# Reading the interface between a nanobody and CutA

The binder covers a surface where helices, strands and loops meet on the divalent-cation tolerance protein CutA from an Acidobacteriota bacterium. This surface mixes nonpolar side chains with charged groups and exposed backbone. Nothing here rests on binding measurements: every structure and effect is predicted.

Target: MTEDGSEAVVAWTTWPAGGDVRGFARVLVEERLAACVTAQLPVRSVYRWRGAIEEDREQLVMIKTTRDRIAALRDRMGKLHPAEVPELVVVPVVDGNPAYLAWVAESTRNA

Starting nanobody: QVQLQESGGGLVQAGGSLRLSCAASGNELSSSKMGWYRQAPGKEREFVAAITSEDFTLYADSVKGRFTISRDNAKNTVYLQMNSLKPEDTAVYYCASVDHRYWGQGTQVTVSS

Backbone model:
């Protein structure tokens, strides 16, 4: 059983279409803020912003990491993500392949 | 005290190019997210482009493919290369931090038809 702080989570963010999402993903993995970063092909997002309905083309980005990395990830995204208010939504992993989840925990630790 | 100074504005024909510069002084603003904004006569100020300290970028749809934001950390300067300019790009262009704490005084860009 993982203890508080080392349990796996999935963090969701978005990245501008046509931007360097691969560079972003590489930074997160190299700095051990994530075990794995997966970006989807561009999609269209619709939302209300400052009184207007906006539409953007962007990529959904799935970040597999651990609970104890989220504070550092949030801070690092403030410097990496070009948006004024970067999306970051975190959901717990409630179950999964134990070897995979162990690998996620190992990948977010120092070697 | 941080100060931002834009330069490089002017009058240009449609289809032409200009390069705006934003020099920062008083602090290392190059470690922050920086952006360009513009305000046309009779319109609200709008976002144009942003760049992070790691050179990740974001562009307004209206300028994608035509404008390029970049930075030179050694010179503490942010640039906006504007190509394929249109009359609709006519505006005062402002350099600012993305958190809106620091703003330049603006530089006029006028694109003649």
């Amino acid at each position: 059983m993982t203890e508080d702080g080392s349990e796996a989570v999935v963090a969701w963010t978005t990245w501008p279409a046509g931007g360097d999402v691969r560079g972003f993903a590489r930074v997160l993995v190299e700095e051990r803020l994530a075990a794995c970063v997966t970006a989807q092909l561009p999609v269209r997002s619709v939302y209300r912003w400052r009184g207007a309905i906006e539409e953007d083309r962007e990529q959904l980005v799935m970040i597999k990491t651990t609970r104890d990395r989220i504070a550092a990830l949030r801070d690092r995204m403030g410097k990496l993500h070009p948006a004024e208010v970067p999306e970051l939504v975190v959901v717990p992993v409630v179950d999964g392949n134990p070897a995979y989840l162990a690998w996620v925990a190992e990948s977010t630790r120092n070697a | 005290q941080v100060q931002l100074q834009e330069s490089g504005g002017g009058l240009v024909q449609a289809g032409g190019s200009l390069r705006l510069s934003c020099a920062a002084s008083g602090n290392e603003l190059s470690s922050s997210k920086m952006g360009w904004y513009r305000q046309a006569p009779g319109k609200e100020r709008e976002f144009v482009a942003a760049i992070t300290s790691e050179d990740f970028t974001l562009y307004a749809d209206s300028v994608k493919g035509r404008f390029t934001i970049s930075r030179d950390n050694a010179k503490n300067t942010v640039y906006l290369q504007m190509n394929s300019l249109k009359p609709e790009d006519t505006a005062v262009y402002y350099c600012a931090s993305v958190d809106h704490r620091y703003w330049g005084q603006g530089t006029q860009v006028t694109v003649s038809s």

Residues are numbered sequentially along each chain, without an antibody numbering scheme. All mutations are in the binder, and each variant is compared with the baseline, the best design so far.

## Variant 1

What does p.Glu54Tyr + p.Phe56Met do in CDR2?

Prediction: A much weaker binder is expected. In the baseline, Glu54 forms a salt bridge with target Arg76, while Phe56 lies against target Trp15, Asp20, Gly23, Phe24 and Leu80. The variant has no reliable pose, and losing either the charge or the ring could be responsible.

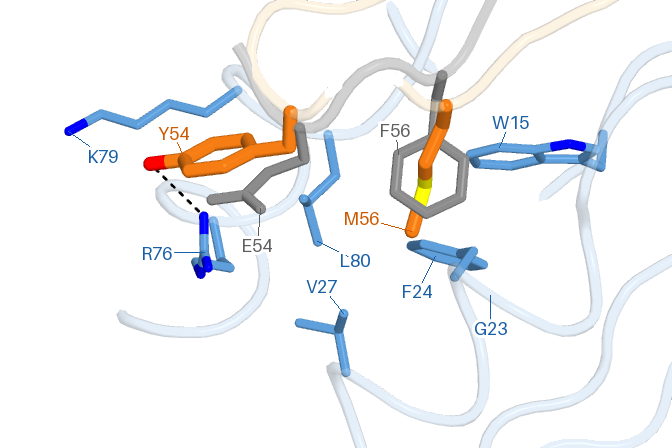
The p.Glu54Tyr + p.Phe56Met sites near target Phe24, Arg76 and Leu80, with old side chains gray, new ones orange and target residues blue. Here and below, any dashes link polar atoms that lie close in one sampled model; some don't hold up in repeat predictions, and the text doesn't count them.

## Variant 2

How does p.Phe56Lys + p.Thr57Ser fare?

Prediction: This is a large predicted loss. Thr57 only grazes the target, so the likelier cause is a charged lysine in Phe56's largely nonpolar site. The model cannot place the variant with confidence.

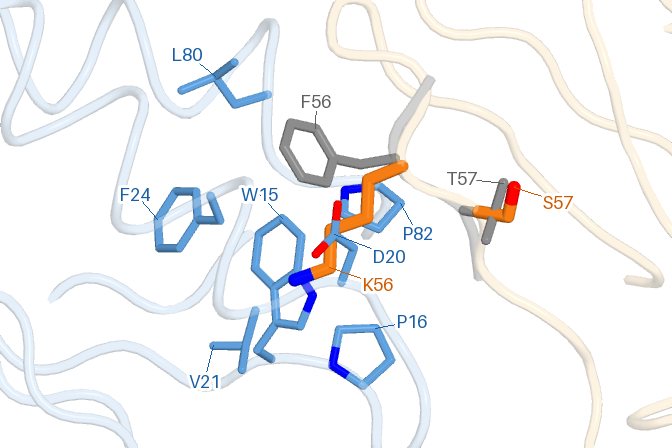
The p.Phe56Lys + p.Thr57Ser variant laid onto the baseline pose, near target Trp15, Phe24 and Leu80.

## Variant 3

What follows from p.Ser31Tyr + p.Thr52Pro + p.Leu58Glu?

Prediction: Binding is predicted to be far weaker. Ser31 in CDR1 has no lasting contact, Thr52 hydrogen-bonds to the target's Lys79 backbone, and Leu58 touches target Pro16, Pro82 and Ala83. Glutamate may suit that nonpolar patch poorly, but no dependable pose emerges and no mutation is isolated.

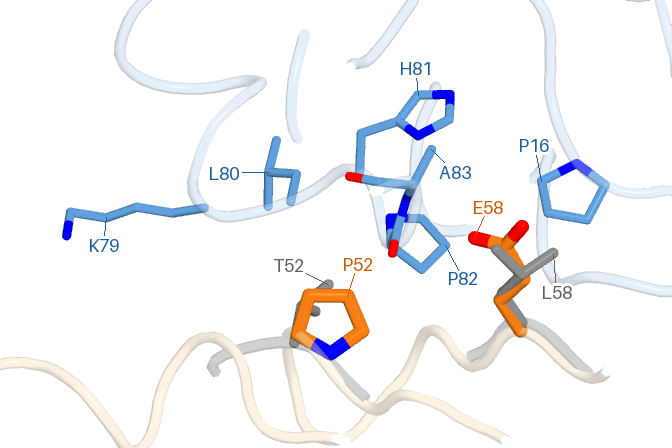
The p.Thr52Pro and p.Leu58Glu mutations laid onto the baseline pose, near target Pro16, Lys79 and Pro82.

## Variant 4

What is the effect of p.Thr52Pro + p.Val98Met + p.His100Lys?

Prediction: The variant is expected to be a stronger binder and becomes the baseline. Pro52 gives up threonine's hydrogen bond but nestles against target Leu80, His81 and Pro82. In CDR3, Met98 touches target Pro82 where valine touched Glu84, and Lys100 forms a salt bridge with target Asp56 that histidine lacked.

The pose shifts: binder Lys33 gains contacts with target Ala83 and Glu84, while binder Glu54 loses its salt bridge and Phe56 leaves target Trp15. No single mutation can take the credit.

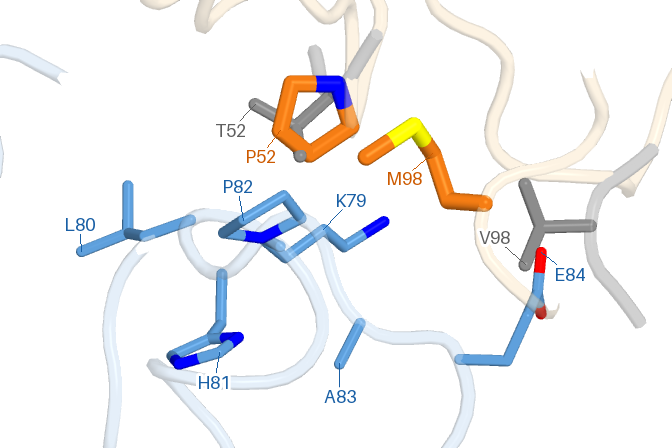
The p.Thr52Pro and p.Val98Met sites beside target Leu80, Pro82 and Glu84.

## Variant 5

How does p.Ser53Asp + p.Arg101Gln compare?

Prediction: The pair is expected to hurt badly. Gln101 replaces a like-charge encounter with target Arg50 by a hydrogen bond, which looks favorable. However, Asp53 in CDR2 loses serine's hydrogen bond to the target's Lys79 backbone, and this may outweigh it.

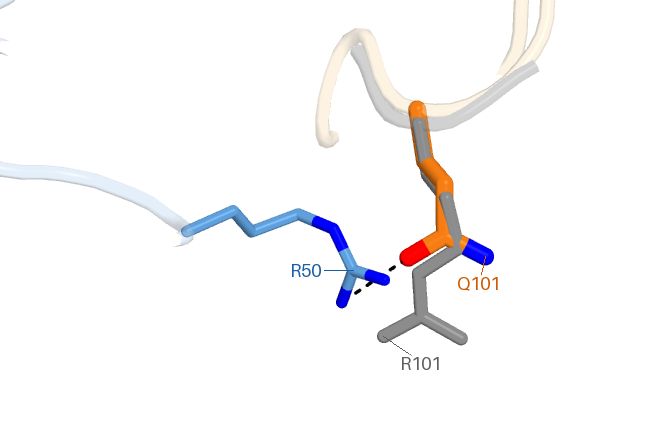
The p.Arg101Gln site beside target Arg50.

## Variant 6

What happens with p.Ala50Trp + p.Pro52Gln?

Prediction: A large loss is predicted. Binder Ala50 just brushes target Pro82, and Pro52 fits against the same stretch. Tryptophan may crowd it, or glutamine may spoil the fit; the pose is too uncertain to tell.

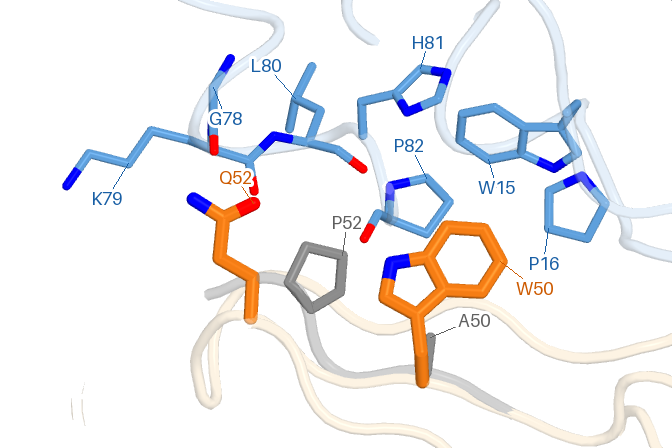
The p.Ala50Trp + p.Pro52Gln variant laid onto the baseline pose, near target Leu80, His81 and Pro82.

## Variant 7

What does p.Ser53Ala do alone?

Prediction: This variant is predicted to bind much more weakly. Alanine still touches target Lys79 but cannot hydrogen-bond to its backbone. Since only a hydroxyl is removed, that bond appears important.

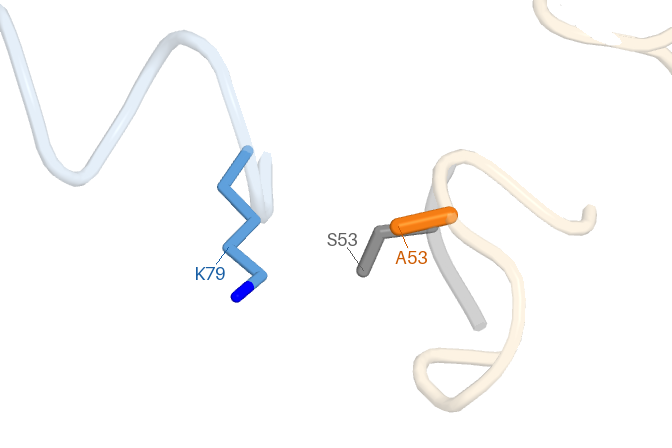
The p.Ser53Ala site beside target Lys79.

## Variant 8

How does p.Tyr59Asn in CDR2 fare?

Prediction: It is a predicted gain, and Asn59 joins the baseline. Both residues make the same backbone-to-backbone hydrogen bond with target Asp20, and binder Leu58 loses contact with target Pro16. The contacts do not explain the gain.

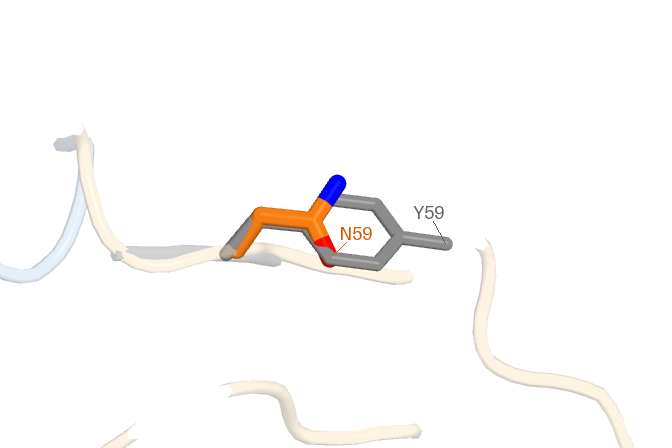
The p.Tyr59Asn site, with no target residue close enough to be drawn.

## Variant 9

What comes of p.Phe56Tyr + p.Asn59Tyr + p.Asp99Asn?

Prediction: A weaker binder is expected. Tyr56 hydrogen-bonds to the target's Phe24 backbone and keeps Leu80, but loses phenylalanine's packing with Gly23 and Phe24. Asn99 touches target Glu84 in place of aspartate's salt bridge with target Arg50. Tyr59 undoes the preceding gain, so all three could contribute.

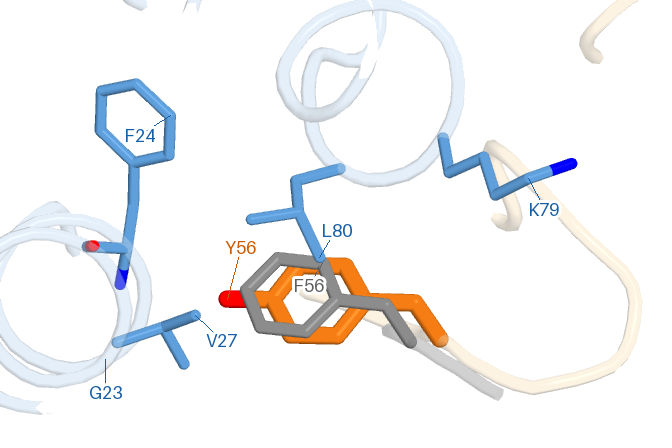
The p.Phe56Tyr site near target Gly23, Phe24 and Leu80.

## Variant 10

What is the effect of p.Lys33Met in CDR1?

Prediction: It is expected to hurt severely. Lys33 hydrogen-bonds to the backbone of target Gly78, His81 and Ala83. Methionine is similar in length but has no amino group to offer those carbonyls, which probably explains why no convincing pose remains.

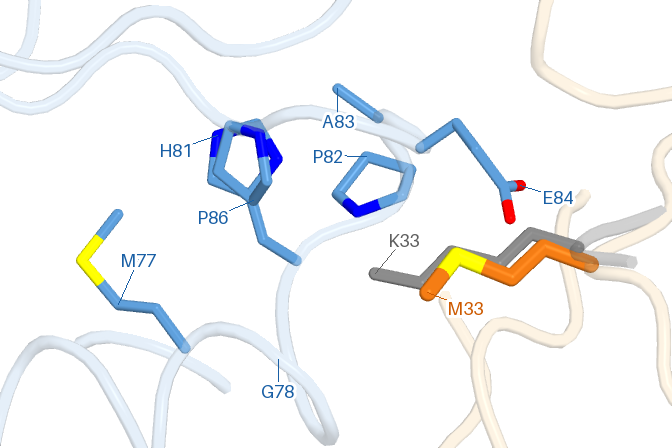
The p.Lys33Met variant laid onto the baseline pose, near target Gly78, His81 and Ala83.

## Variant 11

How does p.Ser31Ile + p.Phe56Tyr compare?

Prediction: The variant is predicted to bind more weakly. Ile31 loses serine's faint contact with target Glu84, although binder Ser32 gains a hydrogen bond there. Tyr56 again trades packing for a bond to the target's Phe24 backbone. The recurrence suggests a poor trade, though tyrosine is not tested alone.

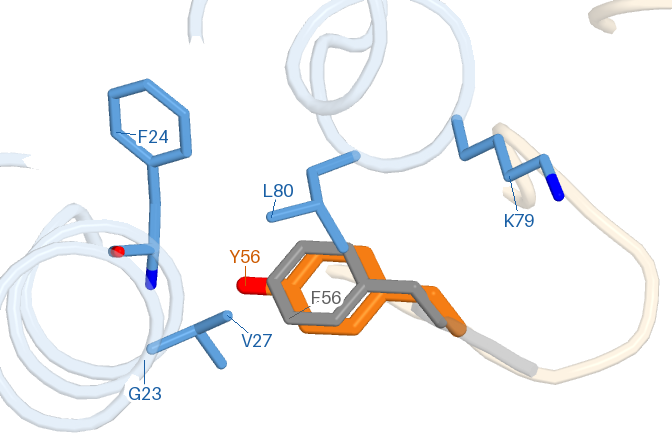
The p.Phe56Tyr site with target Gly23, Phe24, Val27 and Leu80.

## Variant 12

What does p.Leu58Asp do?

Prediction: The result is a large predicted loss. Leu58 now rests against target Trp15 and Pro82. Burying a carboxylate there is probably costly, and the variant finds no trustworthy pose.

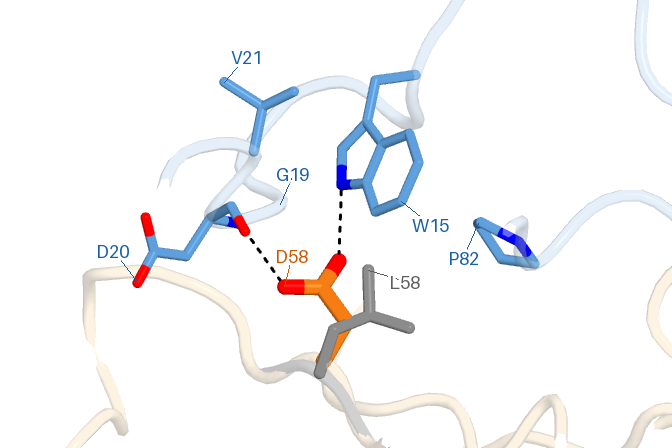
The p.Leu58Asp site near target Trp15, Asp20 and Pro82.

## Variant 13

What follows from p.Ser53Thr + p.Leu58Met?

Prediction: A far weaker binder is expected. Met58 keeps leucine's contacts with target Trp15 and Pro82, though binder Asp61 loses its packing with target Asp20. Thr53 retains a hydroxyl yet loses the bond to target Lys79, perhaps because its added methyl disturbs the geometry.

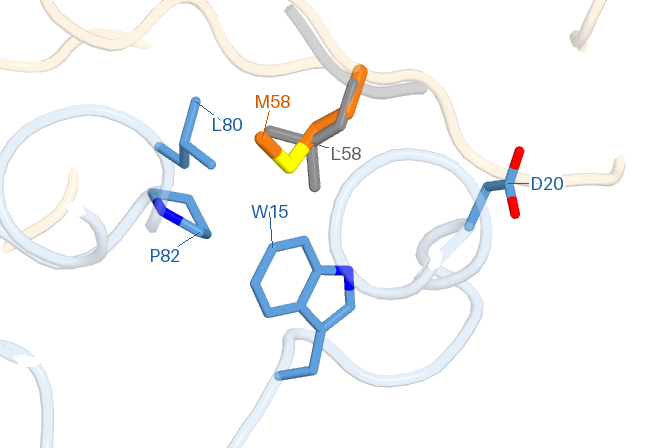
The p.Leu58Met site near target Trp15 and Pro82.

## Variant 14

How does p.Lys100Gly fare?

Prediction: Binding is predicted to weaken sharply. Glycine removes the salt bridge with target Asp56 and may also loosen CDR3. Either could explain why the model no longer settles on a pose.

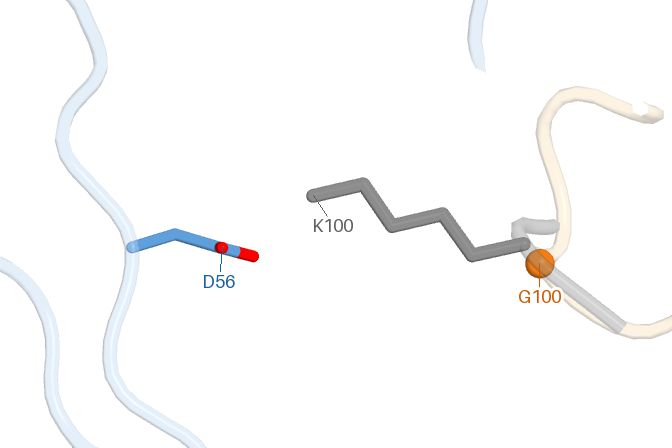
The p.Lys100Gly variant laid onto the baseline pose, beside target Asp56.

## Variant 15

What happens with p.Leu29Ser + p.Leu58Val?

Prediction: This variant is predicted to bind more tightly, and both mutations enter the baseline. Position 29 in CDR1 makes no lasting contact before or after. Val58 keeps target Trp15 but releases Pro82, which gains contact with binder Ala50 and loses it with Lys33. The smaller side chain may let CDR2 settle, although Ser29 could also contribute.

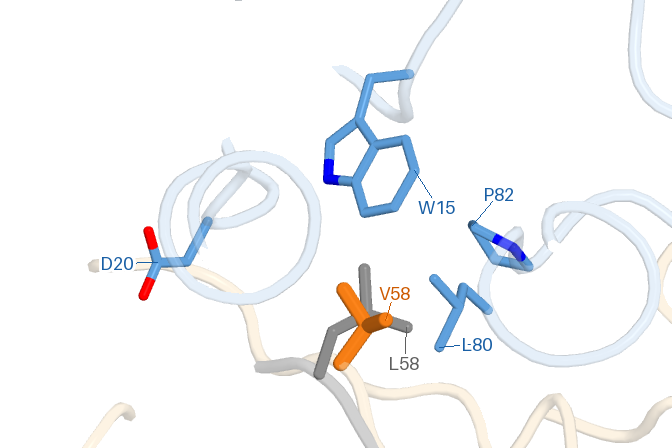
The p.Leu58Val site near target Trp15 and Pro82.

## Variant 16

What comes of p.Ser31Gly + p.Ser53Ile + p.Asp99Thr?

Prediction: The combination is expected to hurt greatly. Positions 31 and 99 keep their contacts with target Glu84. Ile53 touches target Lys79 and Leu80 but lacks serine's hydrogen bond, the likeliest cause. Binder Lys33 and Ala50 also lose some packing.

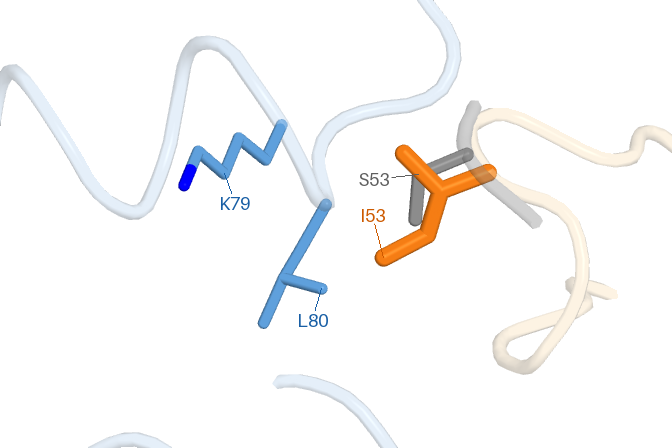
The p.Ser53Ile site beside target Lys79 and Leu80.

## Variant 17

How does p.Ser30Gly + p.Asp99Asn compare?

Prediction: Binding is expected to be about the same, and the baseline stays. Position 30 remains without a steady contact. Asn99 only skims target Trp49 and Glu84, whereas aspartate rests against Glu84, suggesting that this contact matters little.

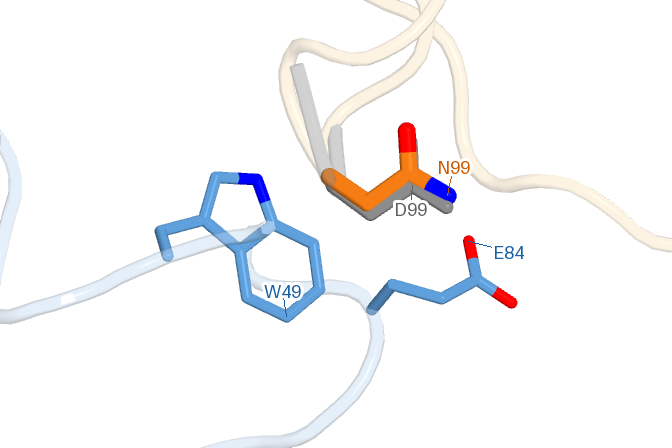
The p.Asp99Asn site near target Trp49 and Glu84.

## Variant 18

What does p.Phe56Ile + p.Val58Ile do?

Prediction: It is a predicted loss. Ile56 keeps target Leu80 but loses Gly23 and Phe24, so nonpolar character alone may not replace the ring. Ile58 reaches target Pro82 as well as Trp15, while binder Ala50 loses Pro82.

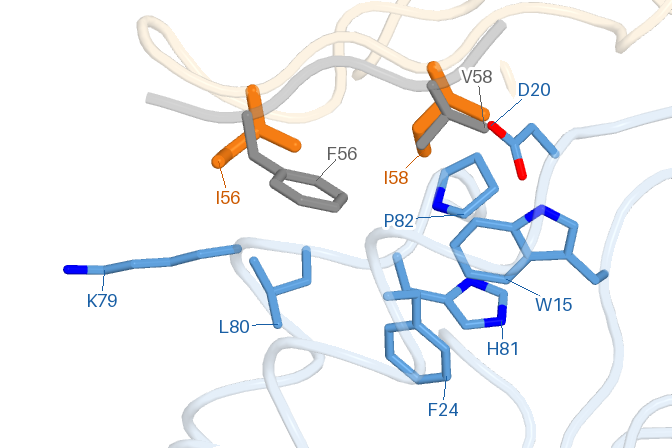
The p.Phe56Ile + p.Val58Ile sites near target Trp15, Phe24, Leu80 and Pro82.

## The resulting design

The best design is variant 15, which carries p.Leu29Ser + p.Thr52Pro + p.Leu58Val + p.Tyr59Asn + p.Val98Met + p.His100Lys. It is predicted to bind far more tightly than the start, with a confidently modelled interface.

Final sequence: QVQLQESGGGLVQAGGSLRLSCAASGNESSSSKMGWYRQAPGKEREFVAAIPSEDFTVNADSVKGRFTISRDNAKNTVYLQMNSLKPEDTAVYYCASMDKRYWGQGTQVTVSS

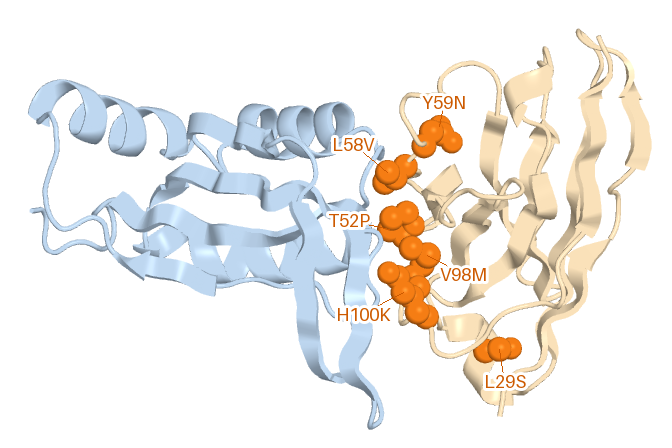
The whole final complex, with the target pale blue, the binder pale orange and side chains that differ from the start as orange spheres.

## What this target wants from a binder

The predictions favor precise hydrogen bonds to the target's backbone from Gly78 to Ala83, supplied by binder Lys33 and Ser53. They also favor binder Lys100 opposite target Asp56. Single mutations support all three.

Around these, the models prefer nonpolar packing: binder Phe56 against target Gly23, Phe24 and Leu80, a compact Val58 against Trp15, and Ala50, Pro52 and Met98 around Pro82. These preferences rest mostly on combined mutations. Binder Asn59 is favored over tyrosine for unclear reasons. Framework Glu44, Asp61 and Lys64 add modelled salt bridges to target Arg44, Arg22 and Asp20, respectively, but are untested.

The predictions argue against removing either lysine at 33 or 100, replacing Ser53 even with threonine, exchanging Phe56, or placing an acidic side chain at binder position 58.